The target is a type II toxin-antitoxin system RelE/ParE family toxin from Bacillota.

Target sequence: MIYTVRFSADFAKQMKKLDPYQAKLIVAWIDKHLVNQDPRSTGKALTANYRGSWRYRVGDYRILAEIIDDELILHLLMVTHRSQAYR

Starting binder sequence: MTQAQILQLFRTRTRAQTTPEGGARATLEALEIAKGLSVRQQVELVRDMINSVEVLFGFQPEARRRIGRAILRILRRELRRLERAYRAQQ

Folding the sequences together gives this model.
Amino acid sequence: MIYTVRFSADFAKQMKKLDPYQAKLIVAWIDKHLVNQDPRSTGKALTANYRGSWRYRVGDYRILAEIIDDELILHLLMVTHRSQAYR
Amino acid sequence: MTQAQILQLFRTRTRAQTTPEGGARATLEALEIAKGLSVRQQVELVRDMINSVEVLFGFQPEARRRIGRAILRILRRELRRLERAYRAQQ
């Protein structure tokens, strides 16, 4: 099944704060790995069990997401530099 | 069509456009399809469309950013109209 990628308002604001070149690379990564793809084919579950909260690594940045299987939505919630995220 | 399906259609069609006028047309077509949703759902959808355009067009070359700006003008105007309509139903 195809998941629809949604971007939160916070995610959009955080992207605007990034260096424009880094933001462009992150968008290219999202297009390649998340659009029309299984959202769990890359990244890791944020907790040992629930599989709805997901994290992706894109270079020095981390994307926090929520996967909503009932609606086929991948909701990208935050993008932060790894120095500001827990490992 | 669901909100998610309309969002996906909107994204696919607007990203295929090469002119601001084409982007505007694709946006208006998606908004017409969205009229089948409740006003509340339309507010949510248009907000999602705005976020999507800001992310996917905002870090591109100027030609692409122009298309994004044309789309955003339409979406922001529509959001204001829908928010007024939603409040009027309360």
């Amino acid at each position: 099944m195809i998941y629809t990628v949604r971007f939160s308002a916070d995610f959009a604001k955080q992207m605007k704060k990034l260096d424009p070149y880094q933001a462009k690379l992150i968008v290219a990564w999202i297009d390649k790995h998340l659009v029309n793809q299984d959202p769990r084919s890359t990244g890791k579950a944020l907790t040992a069990n629930y599989r709805g909260s997901w994290r992706y690594r894109v270079g020095d940045y981390r994307i926090l997401a929520e996967i909503i299987d009932d609606e086929l939505i991948l909701h990208l919630l935050m993008v932060t530099h790894r120095s500001q995220a827990y490992r | 069509m669901t909100q998610a399906q309309i969002l996906q259609l909107f994204r696919t069609r607007t990203r295929a456009q090469t002119t601001p006028e084409g982007g505007a047309r694709a946006t208006l077509e998606a908004l017409e399809i969205a009229k089948g949703l409740s006003v509340r759902q339309q507010v949510e959808l248009v907000r999602d469309m705005i976020n999507s355009v800001e992310v996917l067009f905002g870090f591109q070359p100027e030609a692409r950013r122009r298309i994004g700006r044309a789309i955003l003008r339409i979406l922001r105007r529509e959001l204001r109209r829908l928010e007024r309509a939603y409040r009027a139903q309360q």

All structures, and every judgment of how a swap affects binding, are computed rather than measured.

## Round 1

Variant R15H+F59D has lower predicted affinity than the parent sequence, here the starting design. Binder R15, in helix 1, loses its salt bridge to target D31, while loop residue 59 gives up target M15, K16, A23 and K24. The binder adopts a different pose. Aspartate probably suits this largely nonpolar surface poorly, although either swap could be responsible.

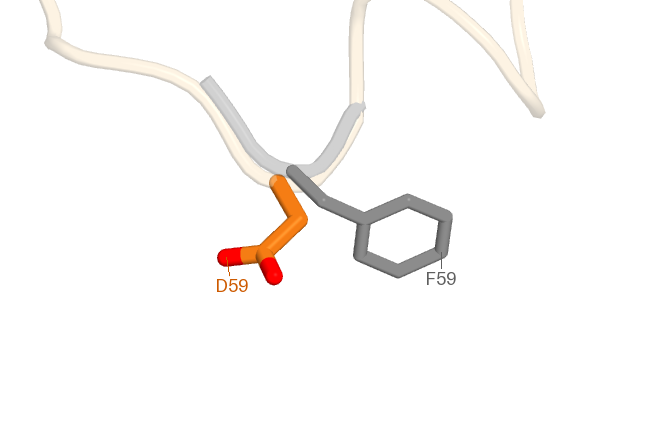
F59D, with the old binder laid onto the new pose, the old side chain gray and the new one orange; target residues, blue in other close-ups, are too distant to draw. Only one of the repeated predictions is pictured each time, with dashes for its possible hydrogen bonds; the text follows the consensus of the predictions, so the two can differ.

## Round 2

D48L+E54F gives a much worse predicted binder. In the parent sequence, helix 3 residues D48 and E54 form salt bridges with target R6 and K16, respectively. Hydrophobic replacements cannot pair with these charges, which may explain why the variant cannot be placed reliably on the target.

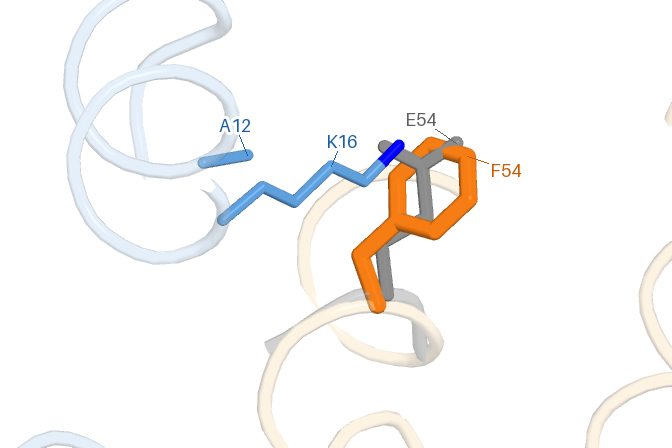
E54F laid onto the earlier pose, with target A12 and K16.

## Round 3

The Q8S+E54K variant is predicted to bind far less strongly than the parent sequence. Binder Q8 only grazes target T4 and N36, whereas E54K puts a positive charge where an acid pairs with target K16. Repulsion is a plausible cause, but no dependable model of the complex emerges to support it.

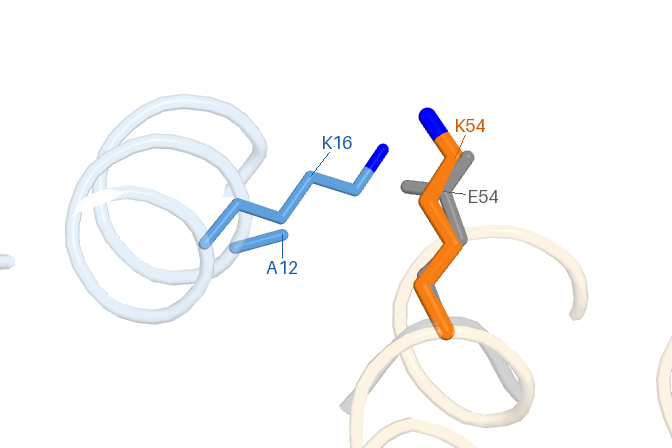
E54K laid onto the earlier pose, with target A12 and K16.

## Round 4

A4M+N51A helps predicted binding. In helix 1, binder A4 rests against target T4, while the longer methionine reaches target R6 and I73. In helix 3, A51 keeps contact with target F7 but loses the asparagine's hydrogen bond to its backbone. Added nonpolar contact or a smaller residue beside F7 may outweigh that loss. Both swaps enter the parent sequence.

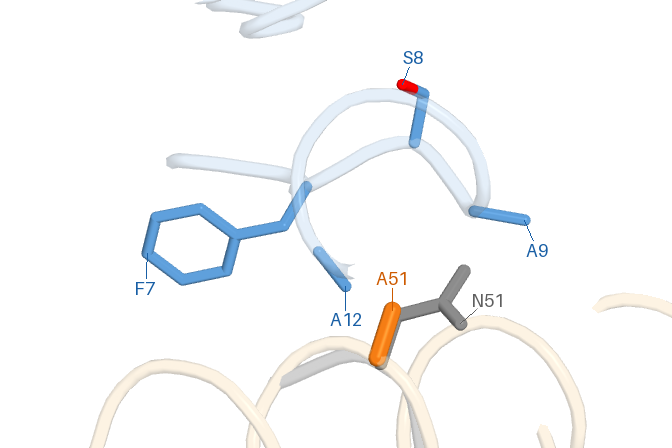
N51A, with target F7, S8, A9 and A12.

## Round 5

L56F+Q60M is a predicted gain for binding. Binder F56, in helix 3, retains the leucine's contact with target F7 and adds V27. Loop residue M60 makes no lasting contact, where Q60 brushed target V27.

Nearby, binder V55 gains target M15, and binder F59 trades target M15 and K16 for P20 and V27. Binder M4 loses target I73. The larger ring at 56 plausibly fills the hydrophobic patch better, though its effect is not isolated. Both swaps are carried forward.

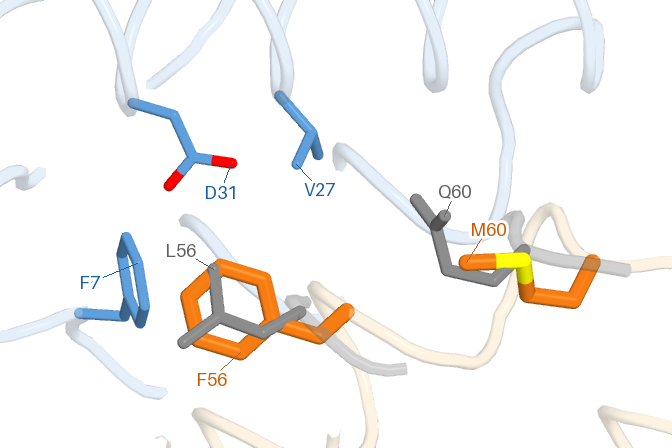
L56F+Q60M, with target F7, V27 and D31.

## Round 6

Placed in the parent sequence, V55A+F59H appears strongly unfavorable to modelled binding. Binder V55 sits against target F7, F11, A12 and M15, and binder F59 covers target P20, A23, K24 and V27. Neither replacement holds any of these contacts, and the pose changes. Shrinking one hydrophobic side chain while making the other more polar probably undermines the core of the interface.

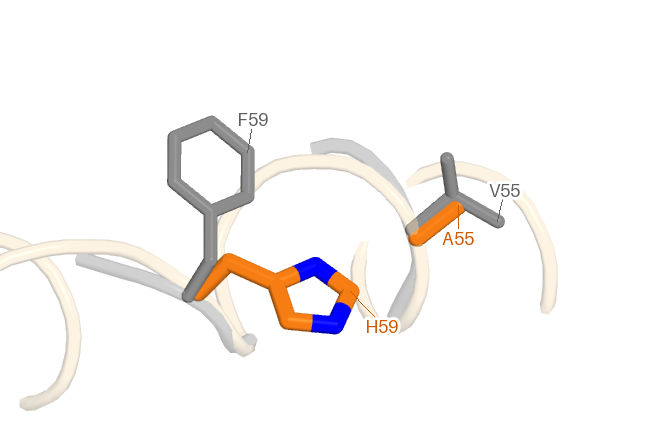
V55A+F59H, with the old binder laid onto the new pose and no target residue near enough to draw.

## Round 7

Variant R11F+F59Y has sharply lower predicted affinity than the parent sequence. Binder R11 donates a hydrogen bond to the backbone of target V5; phenylalanine cannot, and lies against target V35 instead. Binder Y59 stays on the target's helical surface and hydrogen-bonds to the backbone of M15 and K16.

Among other shifts, binder M4 leaves target T4 and R6 for I73, and binder E54 no longer lies along target K16. Losing the bond to the strand may cost more than the new contacts return.

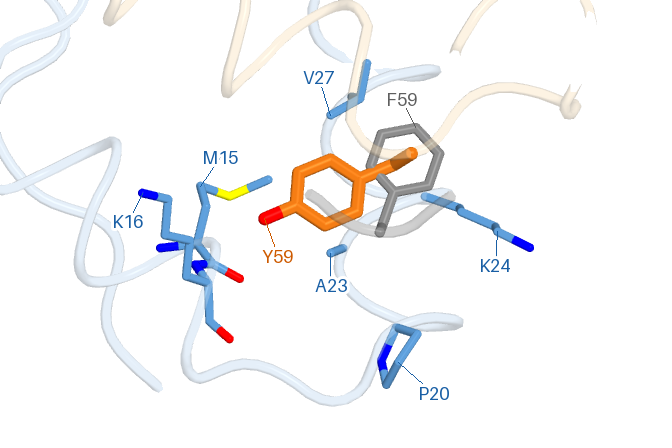
F59Y, with target M15, K16, P20, A23, K24 and V27.

## Round 8

E54H+F59L yields a worse predicted binder. Binder H54 still touches target K16 but lacks the salt bridge, and binder L59 keeps target A23, K24 and V27 but misses P20. The lost charge pair, the smaller hydrophobic surface or both could account for the decline.

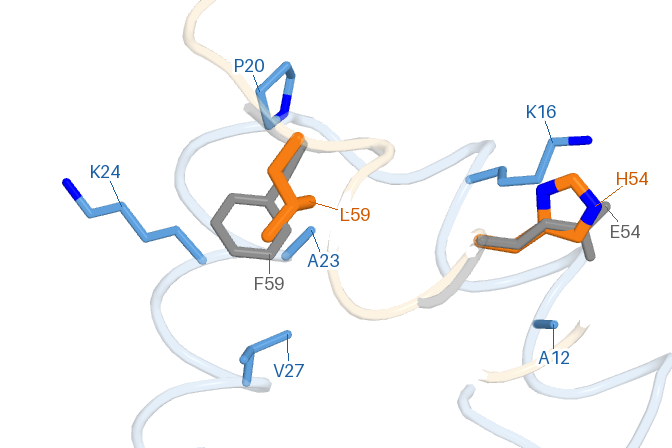
E54H+F59L, with target A12, K16, P20, A23, K24 and V27.

## Round 9

The M4A+F59S variant is expected to bind much less strongly than the parent sequence. Binder A4 retains target T4 but not R6, and binder S59 retains target A23 and K24 but not P20 or V27. Packing also lapses between binder E54 and target K16, and between binder V55 and target M15. The two small residues apparently cover too little of the target.

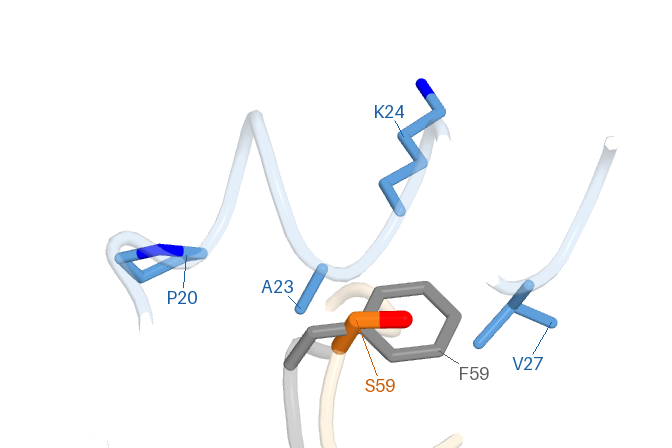
F59S, with target P20, A23, K24 and V27.

## Round 10

R15N+E54D hurts predicted binding considerably. The shorter binder D54 preserves the salt bridge to target K16, but neutral N15 loses the one to target D31. Packing also rearranges: binder F59 moves from target P20 and K24 to M15 and K16, and binder V55 loses target M15. The missing charge pair is the likelier cause, although shortening the acid may contribute.

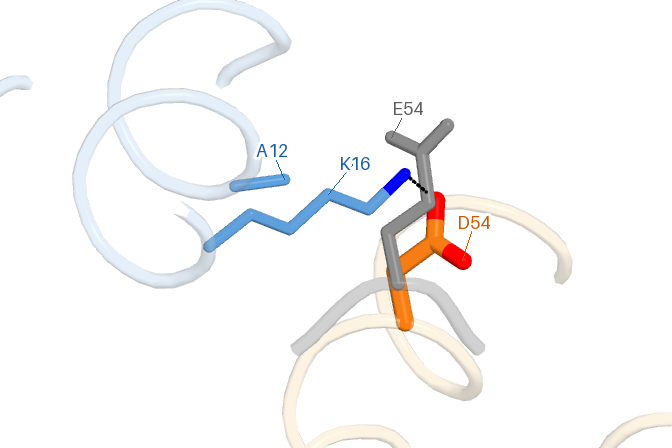
E54D, with target A12 and K16.

## Round 11

F59Y+M60Q is a gain for computed binding. Binder Y59 covers the same target residues as phenylalanine (P20, A23, K24 and V27), and position 60 has no persistent contact before or after, so the contacts do not explain the improvement. Since tyrosine is accommodated here, R11F becomes the more probable source of the loss in round 7. Both swaps join the parent sequence, restoring the original Q60.

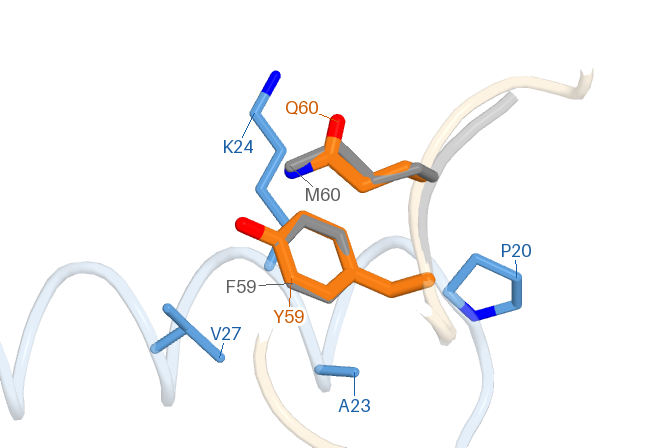
F59Y+M60Q, with target P20, A23, K24 and V27.

## Round 12

Placed in the parent sequence, M4F+Y59W seems largely inconsequential for predicted binding. Binder F4 adds target I73 to T4 and R6, binder W59 meets the same four residues as tyrosine, and binder Q8 loses its packing against target T4. Both sites appear to accept larger aromatic residues without net benefit, and the parent sequence is retained.

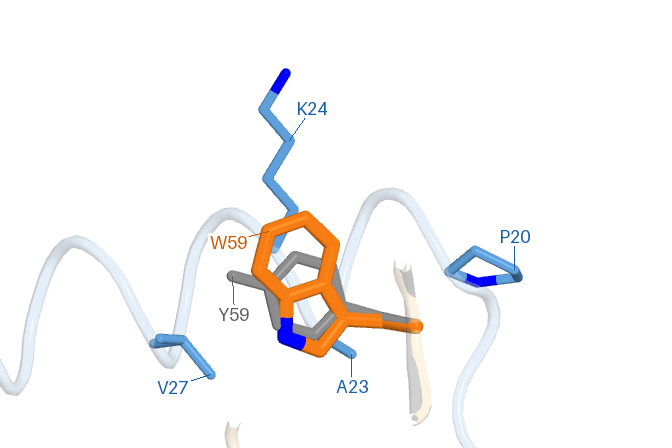
Y59W, with target P20, A23, K24 and V27.

## Round 13

Variant L7R+D48Y has far lower predicted affinity than the parent sequence. Binder L7 lightly touches target T4 and V5, and binder D48 pairs with target R6. The variant has no reliable pose. Removing the acid while adding a positive charge near the target's arginine is probably unfavorable, consistent with round 2.

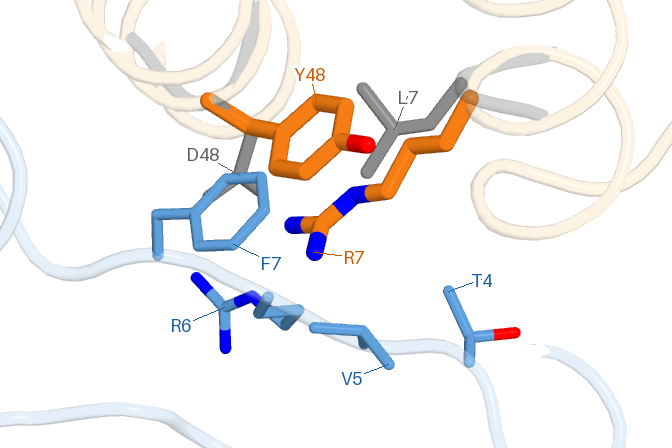
L7R+D48Y laid onto the earlier pose, with target T4, V5, R6 and F7.

## Round 14

A51S+F56L makes a much worse binder in the predictions. Both new residues still touch target F7, but L56 does not reach target V27. Binder M4 and Q8 lose their packing against target T4, and binder V55 loses target M15. New hydrogen bonds from binder Y59 to the backbone of target M15 and K16 evidently do not compensate. The result fits a preference for phenylalanine at 56, though serine at 51 may share the blame.

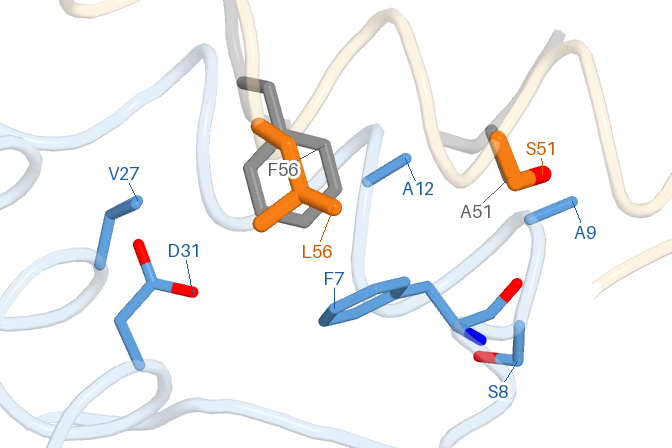
A51S+F56L, with target F7, S8, A9, A12, V27 and D31.

## Round 15

The A30I+Y59S variant is modelled to bind far less strongly than the parent sequence. Binder position 30, in helix 2, has no stable target contact in either form. Binder S59 loses the whole patch that tyrosine covers, and the pose changes. As in round 9, serine seems too small and polar for this site, although an indirect effect of I30 cannot be excluded.

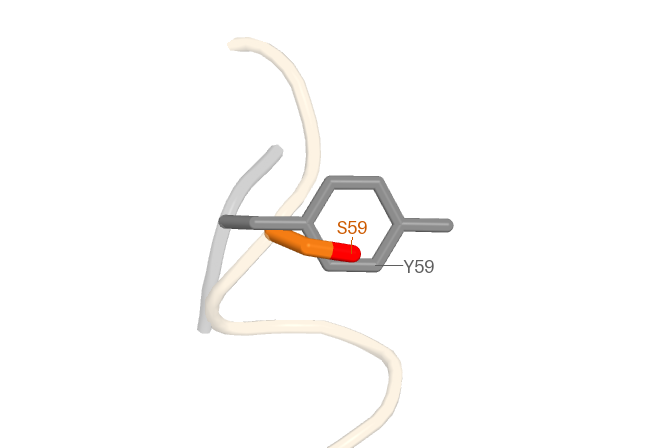
Y59S, with the old binder laid onto the new pose and no target residue near enough to draw.

## Round 16

L31F+F56A greatly hurts predicted binding. Binder position 31, also in helix 2, stays out of the interface, while A56 loses target F7 and V27. Binder M4 also parts from target T4, and binder V55 from target M15. Removing the ring probably leaves a gap in the hydrophobic interface, though F31 might also disturb the binder's fold.

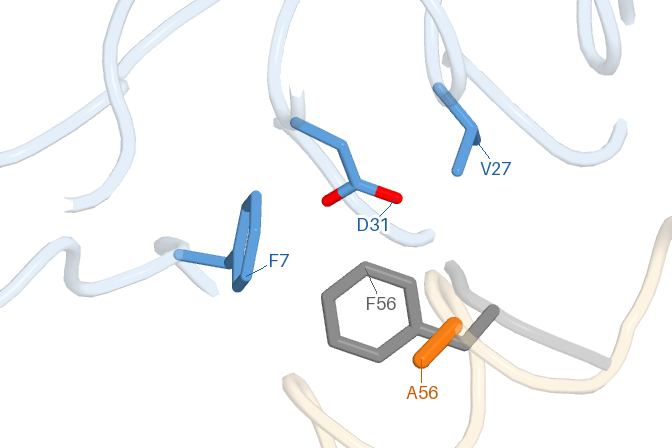
F56A, with target F7, V27 and D31.

## The final design and the target's preferences

The best design is the parent sequence established in round 11. It differs from the start by A4M+N51A+L56F+F59Y and is predicted to bind far better, with a confidently modelled interface.

Final binder sequence: MTQMQILQLFRTRTRAQTTPEGGARATLEALEIAKGLSVRQQVELVRDMIASVEVFFGYQPEARRRIGRAILRILRRELRRLERAYRAQQ

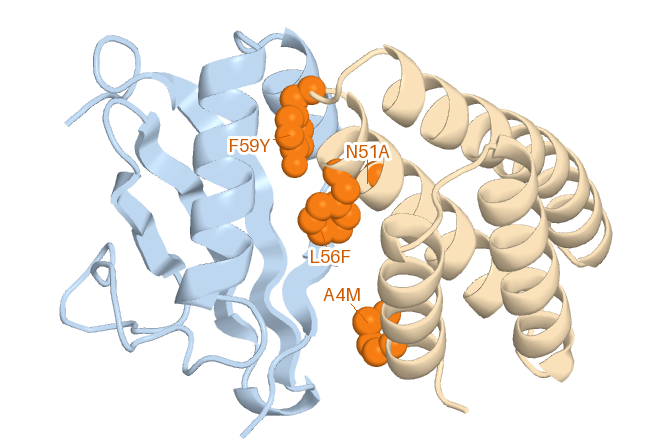
The final complex, with the target pale blue, the binder pale orange and side chains that differ from the start as orange spheres.

The predictions favor a hydrophobic center built from binder helix 3 and the following loop. Alanine at 51 sits beside target F7, valine at 55 meets target F7, F11, A12 and M15, and phenylalanine at 56 spans target F7 and V27. An aromatic residue at 59, tyrosine or comparably tryptophan, covers target P20, A23, K24 and V27. In helix 1, a large nonpolar residue at 4, methionine or phenylalanine, lies across target T4 and R6.

Around this center, the favored designs keep binder R11 for its hydrogen bond to the target V5 backbone, along with three salt bridges: binder R15 to target D31, binder D48 to target R6, and binder E54 to target K16. Binder Q8 adds a hydrogen bond to target T4. Binder R76 lies near the like-charged target K16, a possible liability that remains untested.

Because every round pairs two swaps, these preferences for individual positions are inferences. Taken together, the predictions argue against neutralizing or reversing the paired charges, replacing R11 with a nonpolar ring, shrinking positions 55 and 56, or placing a small or strongly polar residue at 59.